The target is a dirigent protein from Oryza.

Target sequence: MARGLAVMSVLLFVLATTTKADMEGRSRPNALGNSLVPTHLHFYFHDKVTSPSPSAVRVVNPPNNTSLTFLGMVVVMDDPLTERPDPASKLVGHAQGMYVSSDQARIGFLQAMNIVLTAGSYNGSVVIVLGSNHISDIIHEMPILGGTGHFRFARGYAQARTYFLDPNGLDAIVEYNVYVFH

Starting minibinder sequence: MAFRLYSEEEQKRRTREVFRERLSKAIADGDSQFDGLQVFKLWAMLVWAGGDAEDRALVQRYLEQRAAQ

All structures and binding changes described here are computational predictions, not measurements.

## Design 1

The binder mutations R to H at position 14, F to V at 40, L to M at 42 and Q to E at 60 are modeled together and appear to impair binding. Binder V40 keeps target F70 and I107 but loses M73 and F109, while E60 trades a hydrogen bond to the target T66 backbone for contact with L68. Little changes at binder positions 14 and 42. The binder also shifts, so no single cause stands out. The starting design remains the reference.

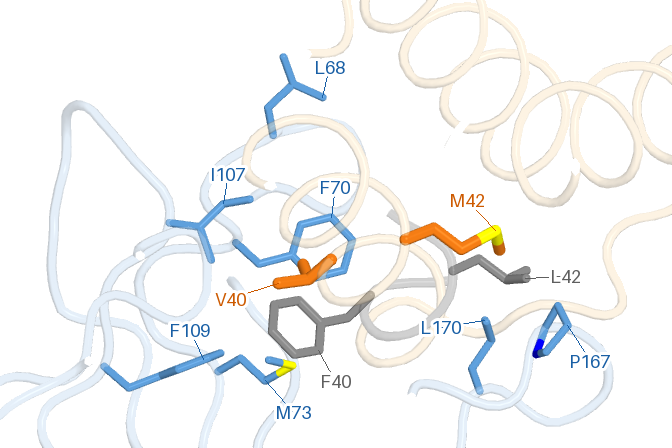
F to V at position 40 and L to M at 42 near target F70, M73, I107, F109 and L170, with old side chains gray, new ones orange and target residues blue. These views use one predicted model apiece and draw its polar contacts as dashes; some don't hold up in repeat predictions, and the text doesn't count them.

## Design 2

Changing T to M at position 15 and W to K at 43 is predicted to make the binder stick far less tightly. In the reference, binder T15 touches target P167, and W43 lies against target L68, F70 and I107, hydrogen bonding to the L68 backbone. The variant cannot be placed reliably. A charged lysine plausibly suits that nonpolar patch poorly, but its effect is not isolated. Neither mutation is kept.

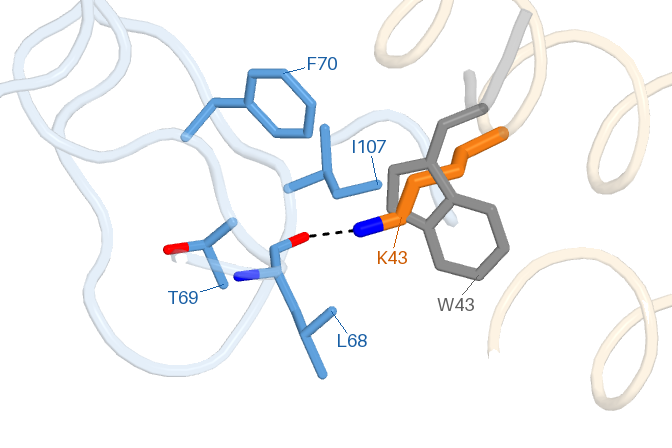
W to K at position 43, with target L68, F70 and I107.

## Design 3

With K to Y at position 41, predicted binding is essentially unchanged. Binder K41 forms a salt bridge with target D47; tyrosine instead hydrogen bonds to target D47 and Y99, retaining V49 but losing L170. The new polar contacts may offset the lost charge pair. The reference keeps K41.

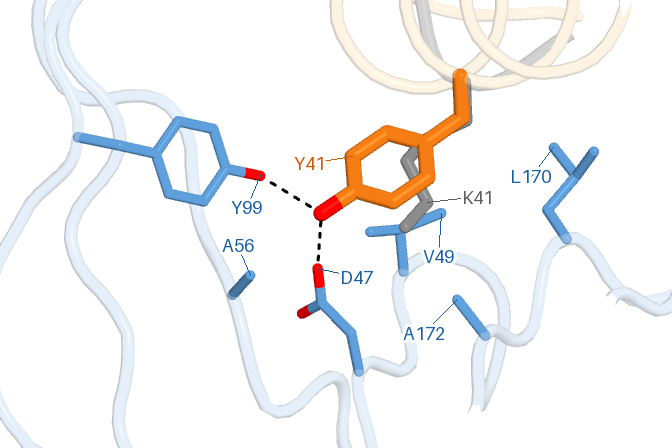
K to Y at position 41, with target D47, V49, Y99 and L170.

## Design 4

For R to Y at position 22 and W to I at 43, affinity is estimated to be lower than that of the reference. Binder Y22 still bonds to the backbone of target N168, but not P167. Binder I43 loses target L68, including the backbone hydrogen bond, which an isoleucine side chain cannot make. As the binder shifts, its R56 and V59 also leave L68, although L63 gains contact there. A looser hold on this loop may explain the decline, and the reference stands.

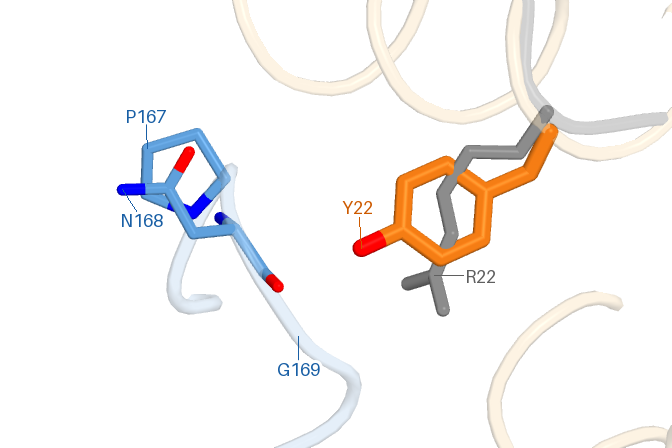
R to Y at position 22 beside target P167 and N168, with the old binder superimposed on the new pose.

## Design 5

The variant with T to I at position 15, F to I at 40, L to W at 63 and A to L at 67 shows a computed loss in affinity. In the reference, binder T15 meets target P167, F40 covers the hydrophobic patch around target M73, L63 rests on target T66 and F70, and A67 is peripheral. No dependable arrangement emerges for the variant, so contacts cannot explain the loss. It is set aside.

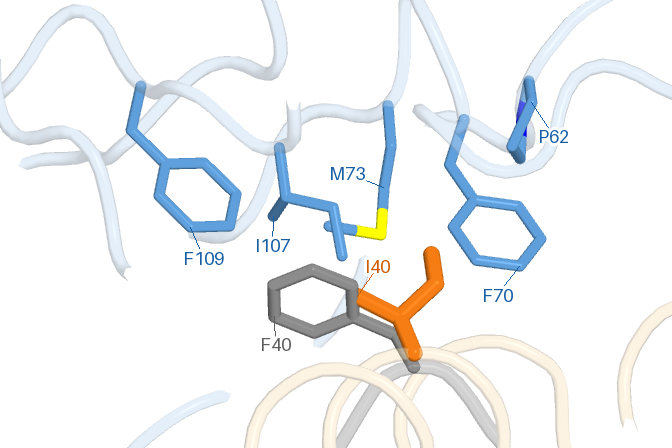
F to I at position 40, with target F70, M73, I107 and F109.

## Design 6

With R to S at position 22 and F to T at 40, recognition of the target is predicted to stay about the same. Binder S22 gives up the backbone hydrogen bonds to target P167 and N168, and T40 retains only target F109. The binder repositions, bringing its D35 into a salt bridge with target R58 and its L37 against target Y99, which may compensate. The reference is unchanged.

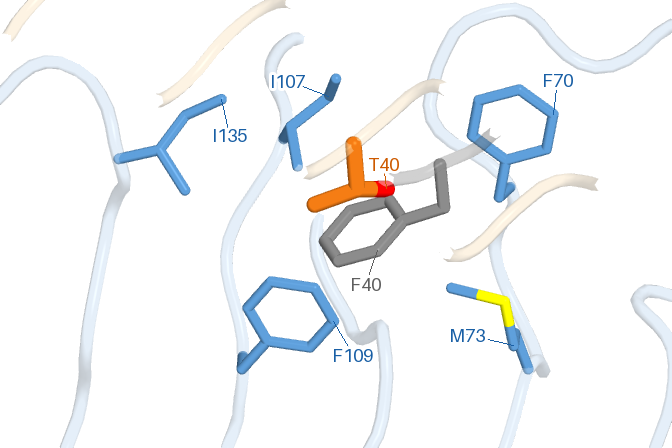
F to T at position 40, with target F70, M73, I107 and F109.

## Design 7

When V to S at position 59 is modeled, binding appears unaffected. The small polar serine only grazes target L68, which valine had covered, but binder L63 picks up contact with that leucine and may fill in. The reference keeps V59.

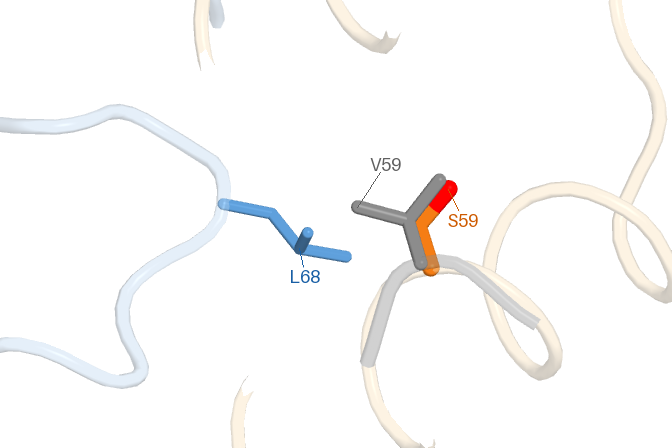
V to S at position 59, with target L68.

## Design 8

Changing L to F at position 37 is expected to make the binder stick more tightly. Binder F37 retains target V49, R58 and V75 and exchanges V57 for A56. The broader aromatic side chain probably fits this largely nonpolar strand surface better. Elsewhere, binder R4 replaces L5 against target Y163. This design becomes the reference.

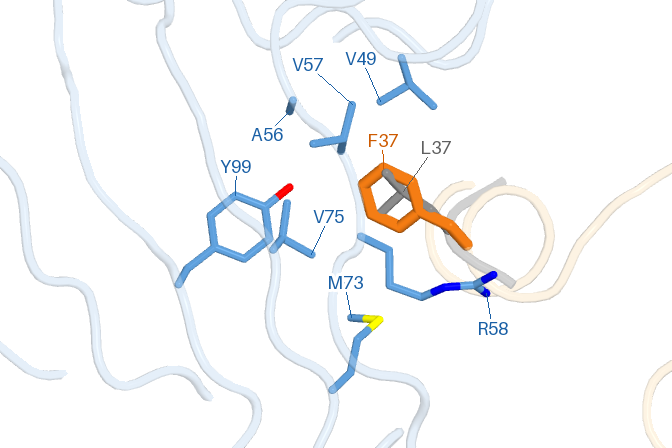
L to F at position 37, with target V49, A56, R58 and V75.

## Design 9

With Q to N at position 11 and V to L at 39, predicted binding improves. Binder N11 stays against target F164 and adds a hydrogen bond to the L165 backbone, while the longer L39 settles onto target F70, which valine only brushed. Binder L5 and Y6 also gain contact with target F164, although Q60 loses its bond to target T66. Either mutation could account for the gain, and both enter the reference.

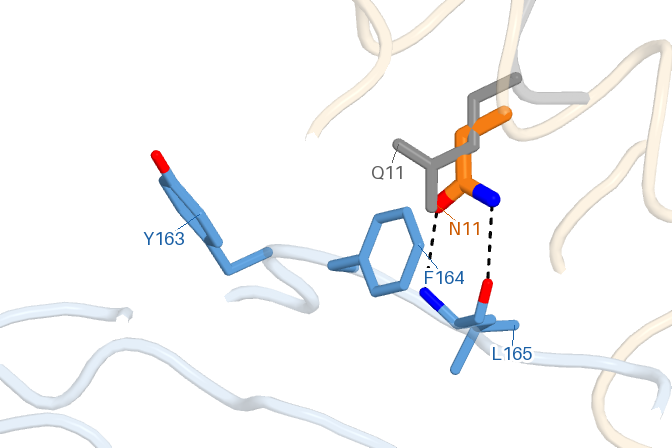
Q to N at position 11, with target Y163, F164 and L165.

## Design 10

The affinity of the variant with R to K at position 22 and V to M at 47 is estimated to fall below that of the reference. Binder K22 touches target N168 but lacks arginine's backbone hydrogen bonds. Binder M47 keeps target I135 without S136, and W43 no longer lies against target L68. Design 6 lost the same hydrogen bonds at no net cost, so they may not be the whole explanation. Both mutations are dropped.

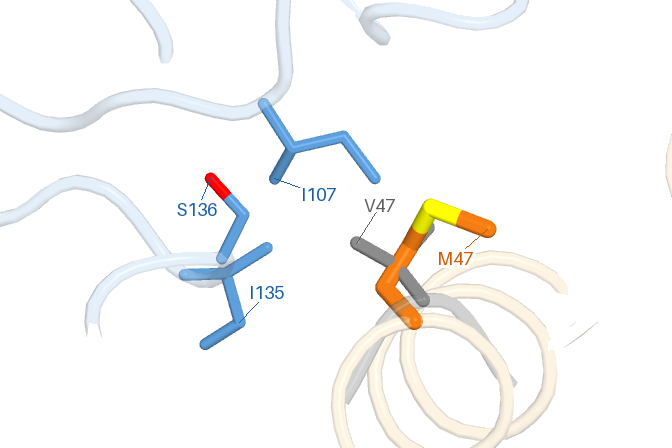
V to M at position 47, with target I107, I135 and S136.

## Design 11

Combining E to V at position 8, N to W at 11, V to Q at 18 and F to Y at 37 gives a large computed loss in affinity. The original residues supply, respectively, a salt bridge to target R161, a hydrogen bond to the L165 backbone, and nonpolar contacts with P167 and the V49 patch. Removing a charge, adding bulk and introducing polar groups could each interfere, but the variant's placement is too uncertain to tell. The reference stands.

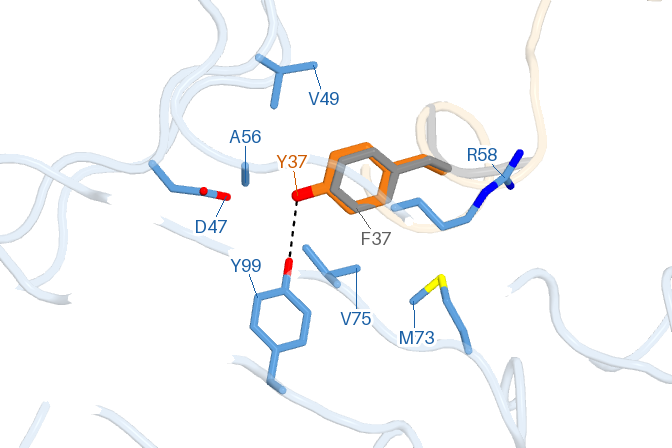
F to Y at position 37, with target V49, A56, R58 and V75.

## Design 12

With F to Y at position 3, T to I at 15, F to M at 40 and K to R at 41, predicted recognition of the target is better. Binder R41 preserves the salt bridge to target D47 and adds hydrogen bonds to Y99 and the backbones of D47 and L170, consistent with arginine's greater capacity as a donor. Binder I15 extends to target L165, whereas Y3 loses target P85 and M40 loses target I107. Binder A44 takes up I107, and D35 pairs with target R58. No mutation can be credited alone, and all pass into the reference.

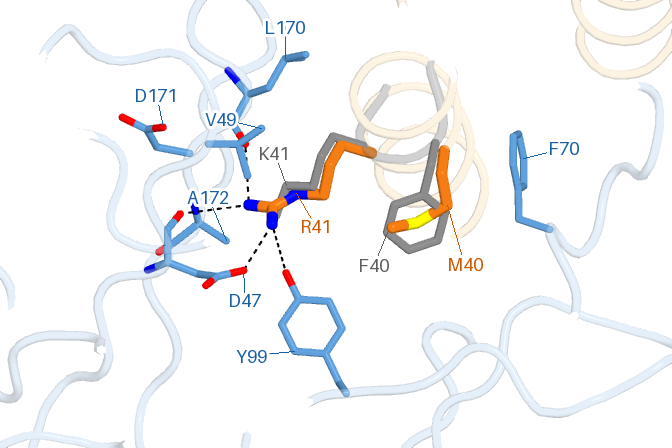
K to R at position 41 and F to M at 40, with target D47, F70, Y99 and L170.

## Design 13

Modeled together, G to D at position 36 and L to A at 46 appear to enhance binding. Binder G36 only skims the target, whereas D36 has a side chain that meets target P62. Binder R66 also gains a hydrogen bond to the target N65 backbone. Position 46 makes no lasting contact before or after, so any contribution from it is unexplained. This design becomes the reference.

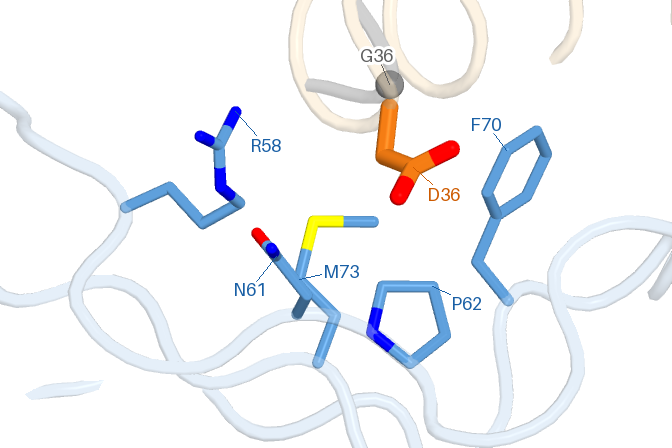
G to D at position 36, with target R58, P62, F70 and M73.

## Design 14

Changing I to Y at position 15 is predicted to loosen binding. Binder Y15 keeps target L165 and P167 and hydrogen bonds to the L165 backbone, but binder N11 loses its own bond there, and A44 leaves target I107. The bulky ring may displace a useful interaction instead of adding one. The reference keeps I15.

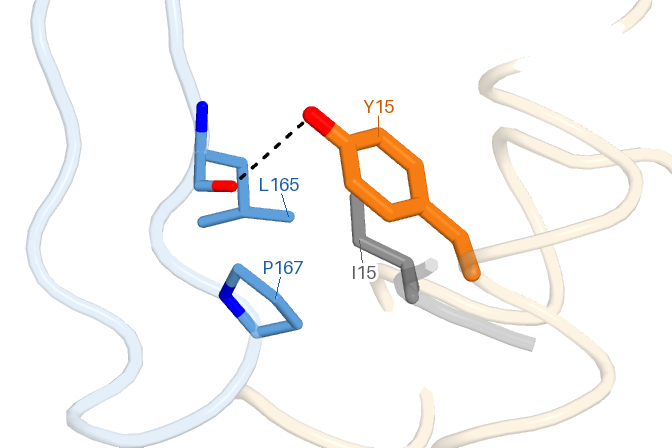
I to Y at position 15, with target L165 and P167.

## Design 15

With Y to E at position 6 and M to Y at 40, computed binding stays close to that of the reference. Binder E6 still touches target F164, and Y40 keeps target F70 and M73 while exchanging F109 for I107. Contacts lost elsewhere, including the salt bridge from binder D35 to target R58, carry no evident net cost. Neither mutation is adopted.

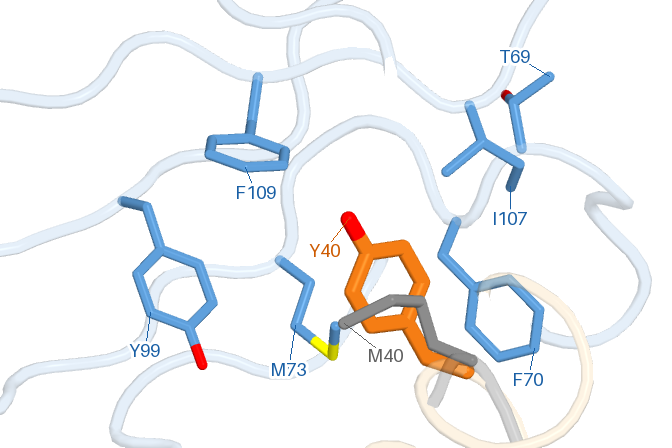
M to Y at position 40, with target F70, M73, I107 and F109.

## Final design and target preferences

Design 13 is the best overall, with a confidently modeled interface and far better predicted binding than the starting design.

Final sequence: MAYRLYSEEENKRRIREVFRERLSKAIADGDSQFDDFQLMRLWAMAVWAGGDAEDRALVQRYLEQRAAQ

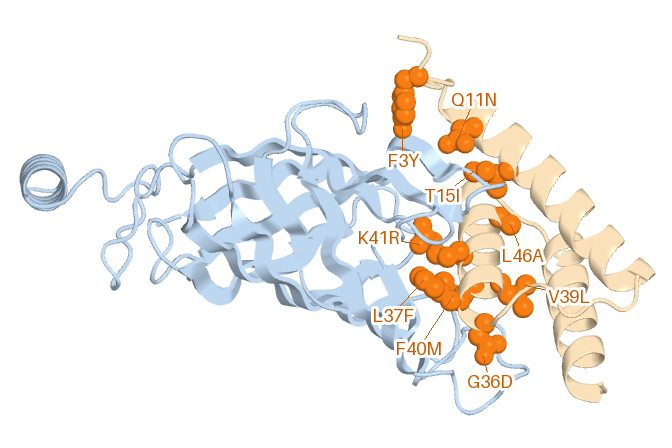
The final complex, with the target pale blue, the binder pale orange and side chains that differ from the start as orange spheres.

The predictions favor a largely hydrophobic second helix on the binder. The clearest preference is for phenylalanine at position 37, against the target strands around V49, V75 and Y99. Binder L39 covers target F70, W43 links target I107 and the L68 backbone, and M45 and W48 meet target L165. Position 40 accepts varied side chains, though it never changes alone. Position 41 suits a hydrogen bond donor for target D47; arginine there, like aspartate at 36 beside target P62, belongs to a favored combination.

Along the binder's first helix, the favored pattern is an acid at 8 for target R161, a short amide at 11 for the target L165 backbone, aliphatic residues at 15 and 18 against target P167, and arginine at 22 for the adjoining backbone.

The predictions disfavor tyrosine at binder position 15. On the less direct evidence of combined mutations, they also argue against replacing binder W43 or disturbing positions 8, 11, 18 and 37 together.